A phenylalanine on a helix, bordered by a leucine and a proline-containing loop, marked the binding site on the putative ATP-binding subunit ClpC of the ATP-dependent Clp protease from Dictyoglomus. The binder was a nanobody, numbered here sequentially along its chain. All structures and binding effects below were computed, not measured.

Target sequence: MKTLKFRSESIISSAEELVLSFSSPSMDAEHLLLSIINDKNNGACKILKKIGIDLGRIKAELERELKAQKTNQYDLSPISQKVFKILDYAQSFAKEMGKEIIDAEHLLLGILKESTSFASKLLLDNGVSIEKVLKEIKS

Starting nanobody: QVQLVESGGGLVQAEGSLRLSCLVSGDIPIFHVLGWYRQAPGKQREFVARILLGDRLAYADSVRGRFTISKDNSKKTLYLQMGSLQPEDTAVYYCRLQGTDDYWGQGTQVTVSS

Predicted starting complex, target first:
Amino acid sequence: MKTLKFRSESIISSAEELVLSFSSPSMDAEHLLLSIINDKNNGACKILKKIGIDLGRIKAELERELKAQKTNQYDLSPISQKVFKILDYAQSFAKEMGKEIIDAEHLLLGILKESTSFASKLLLDNGVSIEKVLKEIKS
Amino acid sequence: QVQLVESGGGLVQAEGSLRLSCLVSGDIPIFHVLGWYRQAPGKQREFVARILLGDRLAYADSVRGRFTISKDNSKKTLYLQMGSLQPEDTAVYYCRLQGTDDYWGQGTQVTVSS
């Protein structure tokens, strides 16, 4: 089996920790985005700030959503299918950019491309689009 | 298409040990979670252990410290080393590969006698 490679392994591990701290049924796009924001010093946060996004407000909205979704229901799926789709999209974006390692900005693009999560809708409602993120990556 | 085949189940006395194997074949997706689950008669299937993204390990509280999950990527095999077995561990054990699609093996019976 192939070994997974992420430059942002701390982002994935921090997202796993957020699942536990919020008592979430599984890892979802919200945990990925919150982990990116909490990491602070990454390409995704730089892009979001350049677009004019208030990261503090986005963080507060994500935390509110995760607290509202708290459950003691046992979901045997530790990672939502949305996250697997997000990771596949993120890998495709990284590959298109000549990268073999997935970085935070590729995860951000993956979230936006998947498009059905609360996280993606929150970003879109705040004016973040794939096109804007790609433009900032190129600049 | 992914196929999973468990082996290594059997009858063992309490406090004994078993090692389960799961051979994974087919087109294995890059992003996946491998795990062991079990189902005792009349009970719901329950989580036992898993290898998460980034190869992080997780265990159910009931098996923590007694069971060890591992994998051999070159052999495409997932393992469950079960120690200090108790009658309550009696179940059919299933391996699972979760990605964008969800795959289960057919299961292997583990029976722990008192």

In the starting model, binder F31 in CDR1 lay among target L4, F6, L87, D88, Q91 and I102. CDR2 faced the target's E16 helix and P78 loop, while CDR3 reached that phenylalanine, F84. Each trial was compared with the parent sequence, the best design up to that point.

## Trial 1: CDR1 position 30

Introducing I30L was predicted to leave binding intact. Leucine kept isoleucine's contact with target L4 and also reached Q91, but the extra contact brought no evident gain. The parent sequence stayed.

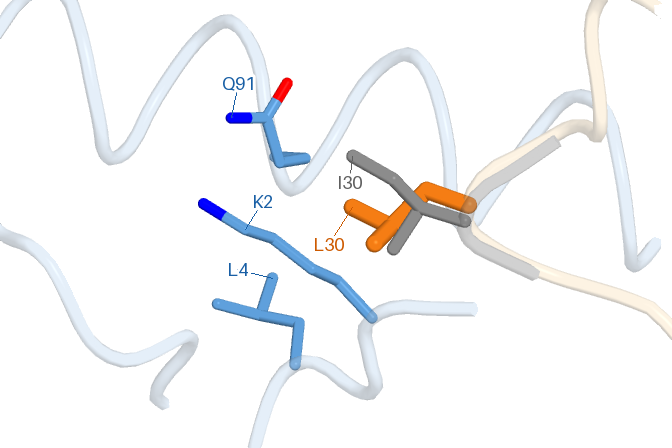
I30L near target K2, L4 and Q91, with the old side chain gray, the new one orange and target residues blue. Each close-up shows one of several predicted models, with close polar atoms joined by dashes; a bond that most other predictions lack is treated as absent in the text.

## Trial 2: All three CDRs

For predicted binding, H32W/R56N/Q98N/T100H was detrimental and was dropped. Binder N56 replaced a salt bridge to target E16 with a neutral hydrogen bond. The shorter N98 lost the hydrogen bond to the target's I79 backbone and only grazed F84. Binder W32 and H100 gained hydrogen bonds to the target's K2 backbone and D88, respectively, but these apparently did not cover the losses.

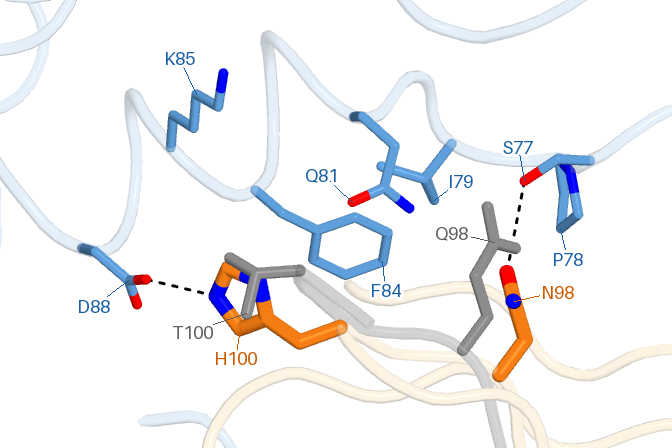
T100H and Q98N with target S77, P78, I79, Q81, F84 and D88.

## Trial 3: Moving the arginines

The takeaway for V33M/R50S/R96K/T100R was that modelled binding deteriorated, so it was set aside. Binder M33 added contact with target P78, but S50 in CDR2 withdrew from that proline, and K96 lost the hydrogen bonds to target L76 and S77. Binder R100 traded F84 contact and a backbone hydrogen bond to Q81 for a salt bridge with target D88. An exposed ion pair may be poor compensation for lost packing, though no substitution was isolated.

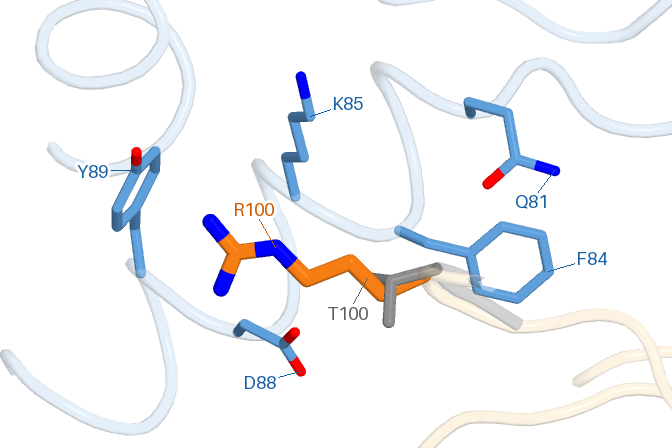
T100R with target Q81, F84, K85 and D88.

## Trial 4: CDR2 and the base of CDR3

When L53T/R56H/R96Y was introduced, predicted binding declined sharply, and the parent sequence stayed. The nanobody shifted on the target. Binder position 53 moved from target I79 and L87 to L4 and F6, H56 gave up the E16 salt bridge, and Y96 touched P78 in place of the earlier hydrogen bonds. Binder F31 also lost target F6 and I102, suggesting that the disturbance spread into the hydrophobic centre.

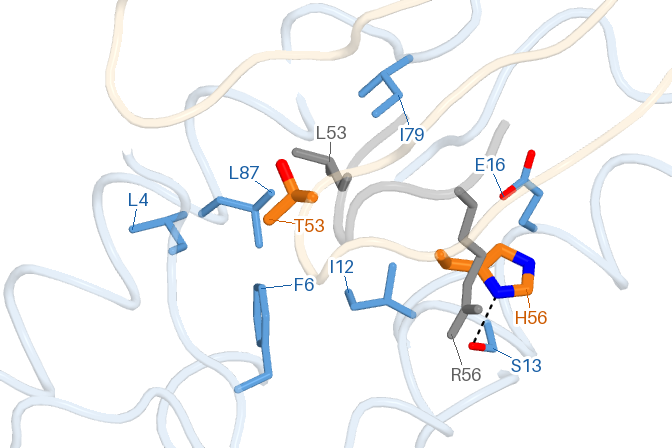
L53T and R56H with target L4, F6, S13, E16, I79 and L87.

## Trial 5: CDR3 position 96

The model said R96V left the interface about as strong as before, and it was not adopted. Arginine had hydrogen-bonded to target S77 and the L76 backbone, whereas valine made no lasting contact. Those bonds therefore seemed dispensable, perhaps because water could satisfy the same groups.

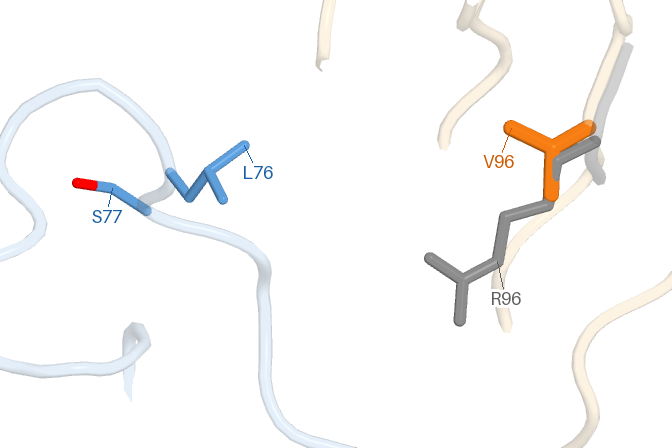
R96V with target L76 and S77.

## Trial 6: CDR1 and CDR2

Introducing I28K/F31L/R50T/R56E was predicted to lower binding greatly, and it was discarded. Binder K28 lost target M1, while T50 still met P78. The smaller L31 touched target L4, F84 and L87 but no longer reached F6, D88, Q91 or I102. Binder E56 put negative charge beside target E16 and E17. Poorer filling and charge repulsion could both have contributed.

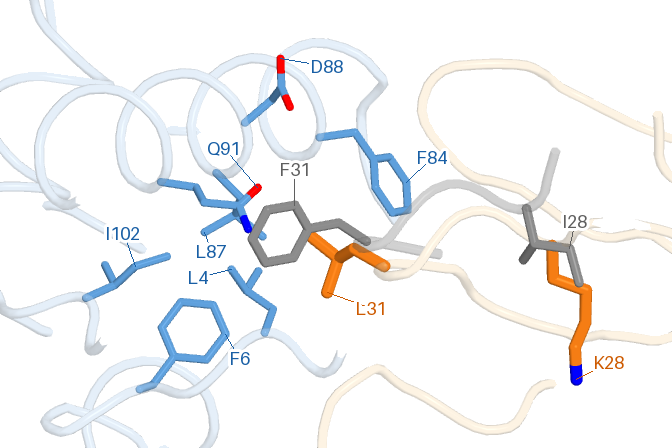
F31L and I28K, with target L4, F6, F84, L87, Q91 and I102.

## Trial 7: CDR1 position 33

As far as modelled binding went, V33S was detrimental, so valine stayed. It had rested against target I79 and F84, which serine only brushed. This single substitution suggested that the spot needed nonpolar bulk that a small hydroxyl side chain could not supply.

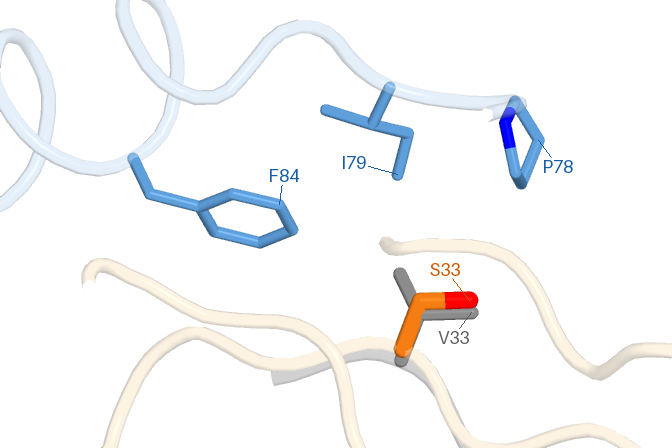
V33S with target P78, I79 and F84.

## Trial 8: Polar side chains across the loops

For I30H/L52K/Q98T/T100Y, the verdict was that predicted binding deteriorated, and the set was dropped. Binder H30 exchanged target L4 for a hydrogen bond to Q91, and K52 exchanged P78 for a salt bridge to E16. Binder T98 kept target F84 but lost the I79 hydrogen bond, while Y100 left F84 to lie against Q81. Binder V33 lost F84 too, so the new polar bonds came with thinner hydrophobic coverage.

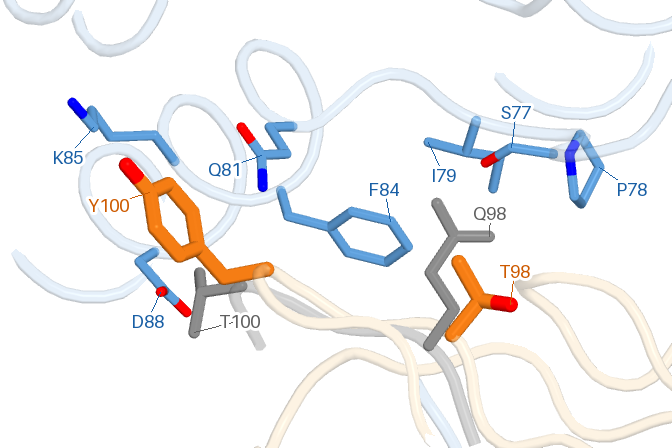
T100Y and Q98T with target I79, Q81 and F84.

## Trial 9: Positions 31, 52 and 54

When F31Y/L52D/G54R entered the parent sequence, computed binding declined, and it was not kept. Binder Y31 lost target L4 and D88, and D52 left P78 while placing like charge near E16. Binder R54 reached target I12 and formed salt bridges with E9 and E16, where glycine had made no steady contact. Repulsion or an ill-fitting tyrosine hydroxyl may have outweighed those additions.

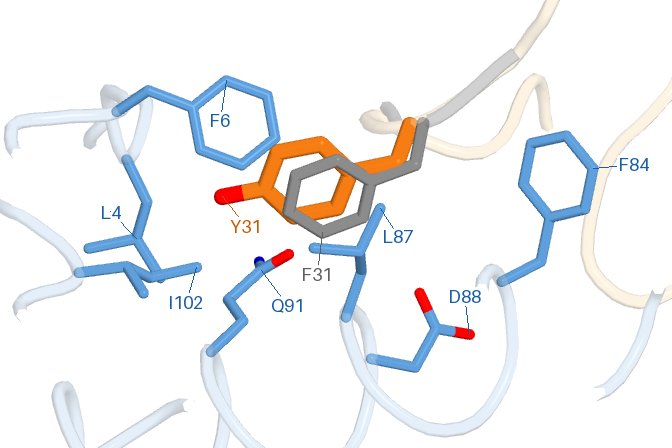
F31Y with target L4, F6, L87, D88, Q91 and I102.

## Trial 10: CDR3 position 98

According to the model, Q98L strengthened the interface, and it joined the parent sequence. Leucine gave up glutamine's hydrogen bond to the target's I79 backbone, kept F84 and added contacts with S77 and P78. A nonpolar side chain plausibly suited the proline and aromatic ring better, and cost less to remove from water. Binder framework residue F47 also gained a backbone hydrogen bond to target Y74.

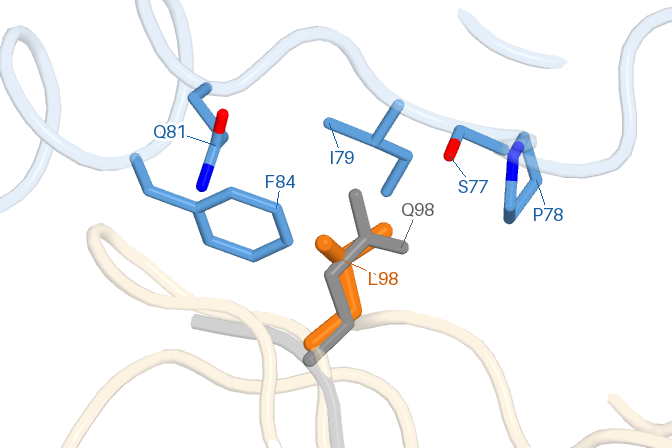
Q98L with target S77, P78, I79 and F84.

## Trial 11: Position 30 again

Introducing I30V was expected to leave binding intact, and the parent sequence was unchanged. The shorter valine lost target L4 and only skimmed K2 and Q91, and binder F47 lost its bond to target Y74. As with leucine earlier, the exact aliphatic shape here appeared to matter little.

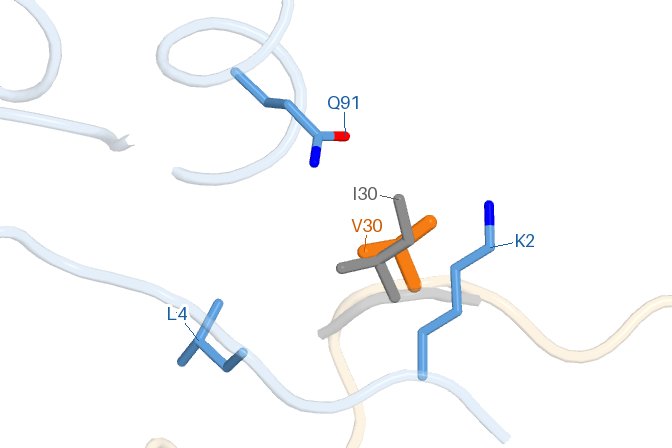
I30V with target K2, L4 and Q91.

## Trial 12: Positions 30, 54 and 101

For predicted binding, I30V/G54F/D101G was beneficial, and all three were carried forward. Binder F54 in CDR2 settled against target L4, F6, E9 and I12, a largely hydrophobic patch that glycine had left unused. Binder V30 again made only glancing contact, and position 101 in CDR3 grazed target Q81 both before and after. Since I30V alone had been neutral, the new ring was the likeliest explanation, although it was never separated from D101G.

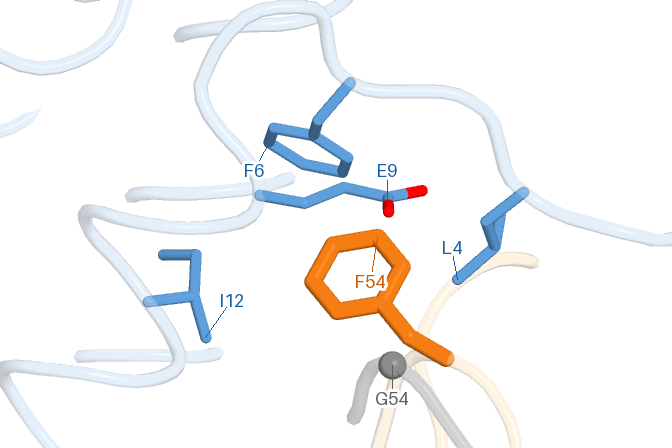
G54F with target L4, F6, E9 and I12.

## Trial 13: CDR2 and CDR3

The takeaway for R56K/A58E/R96S/G99S was that modelled binding improved, making this the new parent sequence. Binder K56 preserved the salt bridge to target E16, and S96 gave up the hydrogen bond to the L76 backbone. Binder E58 had no steady partner, and S99 remained marginal near target Q81 and F84. Binder F31 gained target F84 and V33 gained P78, while L98 lost both. These contacts did not clearly explain the gain.

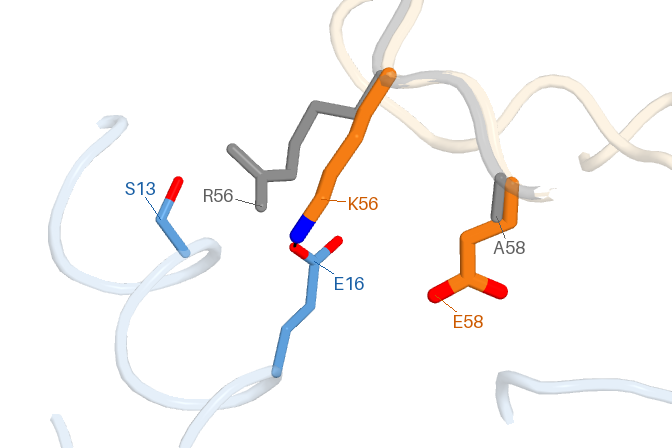
R56K and A58E with target S13 and E16.

## Trial 14: CDR2 position 53

When L53P was introduced, predicted binding declined, so leucine remained. It had spanned target L4 and I79, whereas proline touched only I79. Shorter reach was a likely cause, and proline's rigid backbone may also have strained the loop.

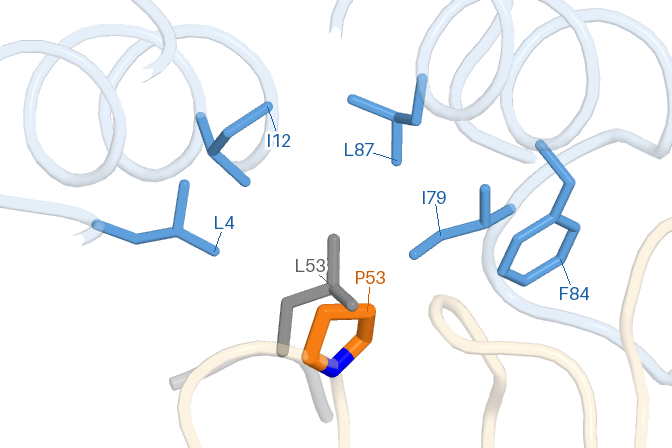
L53P with target L4, I12 and I79.

## Trial 15: Three CDR2 positions

The model said R50F/L52R/F54R weakened the interface, and it was set aside. Binder F50 and R52 both kept contact with target P78, but F50 could not make arginine's hydrogen bond to the L76 backbone. Binder R54 formed a salt bridge with target E9 and retained I12, yet lost L4 and F6. This fitted a patch that preferred a ring to a charge, without proving it.

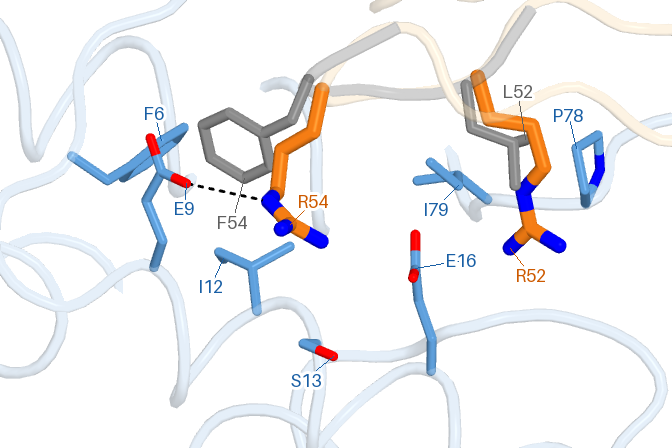
F54R and L52R with target F6, E9, I12 and P78.

## Trial 16: Positions 32, 33 and 102

Introducing H32V/V33Y/D102Q was predicted to lower binding substantially, and it was discarded. Binder V32 lost target M1, while position 102 stayed peripheral near Q81. Binder Y33 kept target P78 and F84, added I79 and hydrogen-bonded to E16. However, binder Y37, L52 and L53 lost target L76, P78 and I79, respectively, suggesting that the large ring crowded out its neighbours.

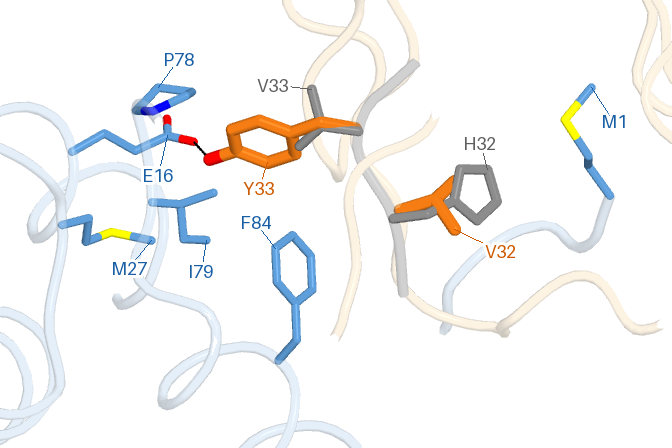
V33Y and H32V with target M1, E16, P78, I79 and F84.

## Trial 17: CDR2 position 52

In terms of computed binding, L52G was neutral, and the parent sequence stayed. Glycine gave up leucine's contact with target P78, which binder V33 and R50 also covered in the parent sequence. That overlap may have made the leucine expendable.

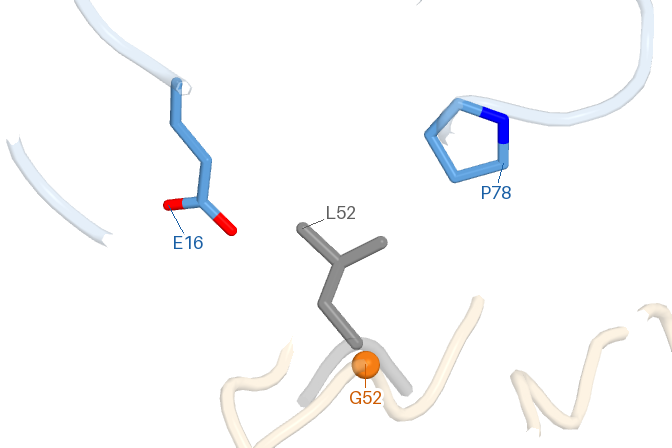
L52G with target E16 and P78.

## Trial 18: Position 56 and the CDR3 tip

With K56R/L98E/T100V/G101R, predicted binding deteriorated, and the set was not kept. Binder R56 maintained the salt bridge to target E16, V100 kept F84 and K85 while adding a backbone hydrogen bond to Q81, and R101 only grazed Q81. Binder E98 hydrogen-bonded to target S77, where leucine had simply rested, and V33 lost F84. Charge at position 98 was a plausible liability, but it was not tested alone.

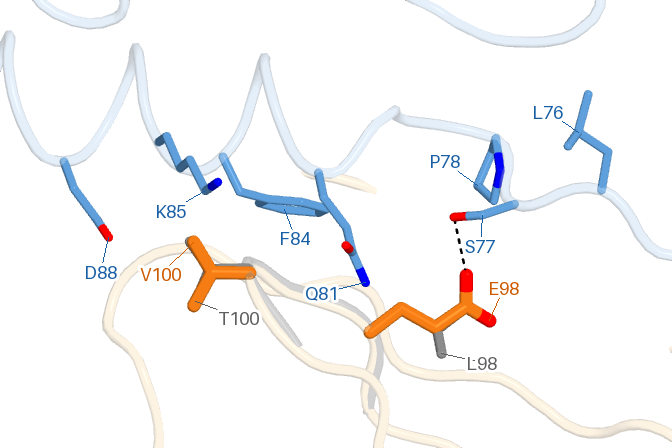
T100V and L98E with target S77, Q81, F84 and K85.

## What the target wanted

The best design came from trial 13 and carried I30V/G54F/R56K/A58E/R96S/Q98L/G99S/D101G. It was predicted to bind far better than the start, with a confidently modelled interface.

Final nanobody: QVQLVESGGGLVQAEGSLRLSCLVSGDIPVFHVLGWYRQAPGKQREFVARILLFDKLEYADSVRGRFTISKDNSKKTLYLQMGSLQPEDTAVYYCSLLSTGDYWGQGTQVTVSS

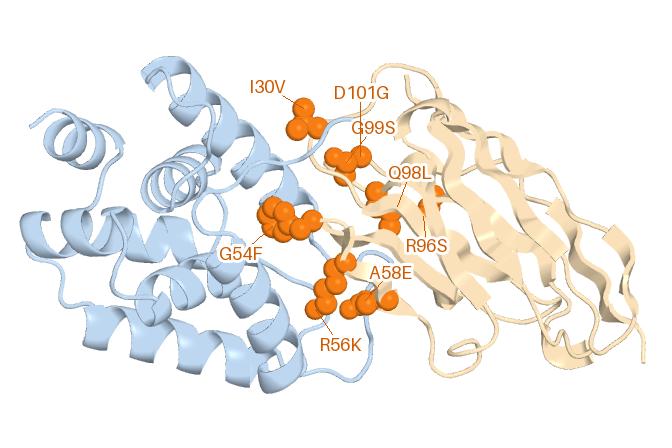
The final complex, with the target pale blue, the binder pale orange and side chains that differ from the start shown as orange spheres.

The predictions favored broad hydrophobic coverage. Binder F31 lay at the centre, among target L4, F6, F84, L87 and I102, with F54 extending the contact to I12. Single substitutions supported a modest nonpolar side chain at binder position 33 beside target F84, leucine over proline at 53 between L4 and I79, and leucine over glutamine at 98 beside the S77 loop.

Around that centre, the favored designs kept a positive charge at binder position 56 for target E16, R50 and Y37 against the L76 loop, T100 on F84, and I28 and H32 on M1, though none of these was tested alone. Binder position 30 tolerated different aliphatic residues, and the original contacts at 52 and 96 appeared dispensable.

The predictions argued against serine at binder position 33 and proline at 53. Combined substitutions also cautioned against replacing F31, placing a large ring at 33, bringing acidic residues near target E16, or trading hydrophobic contact for extra hydrogen bonds and salt bridges.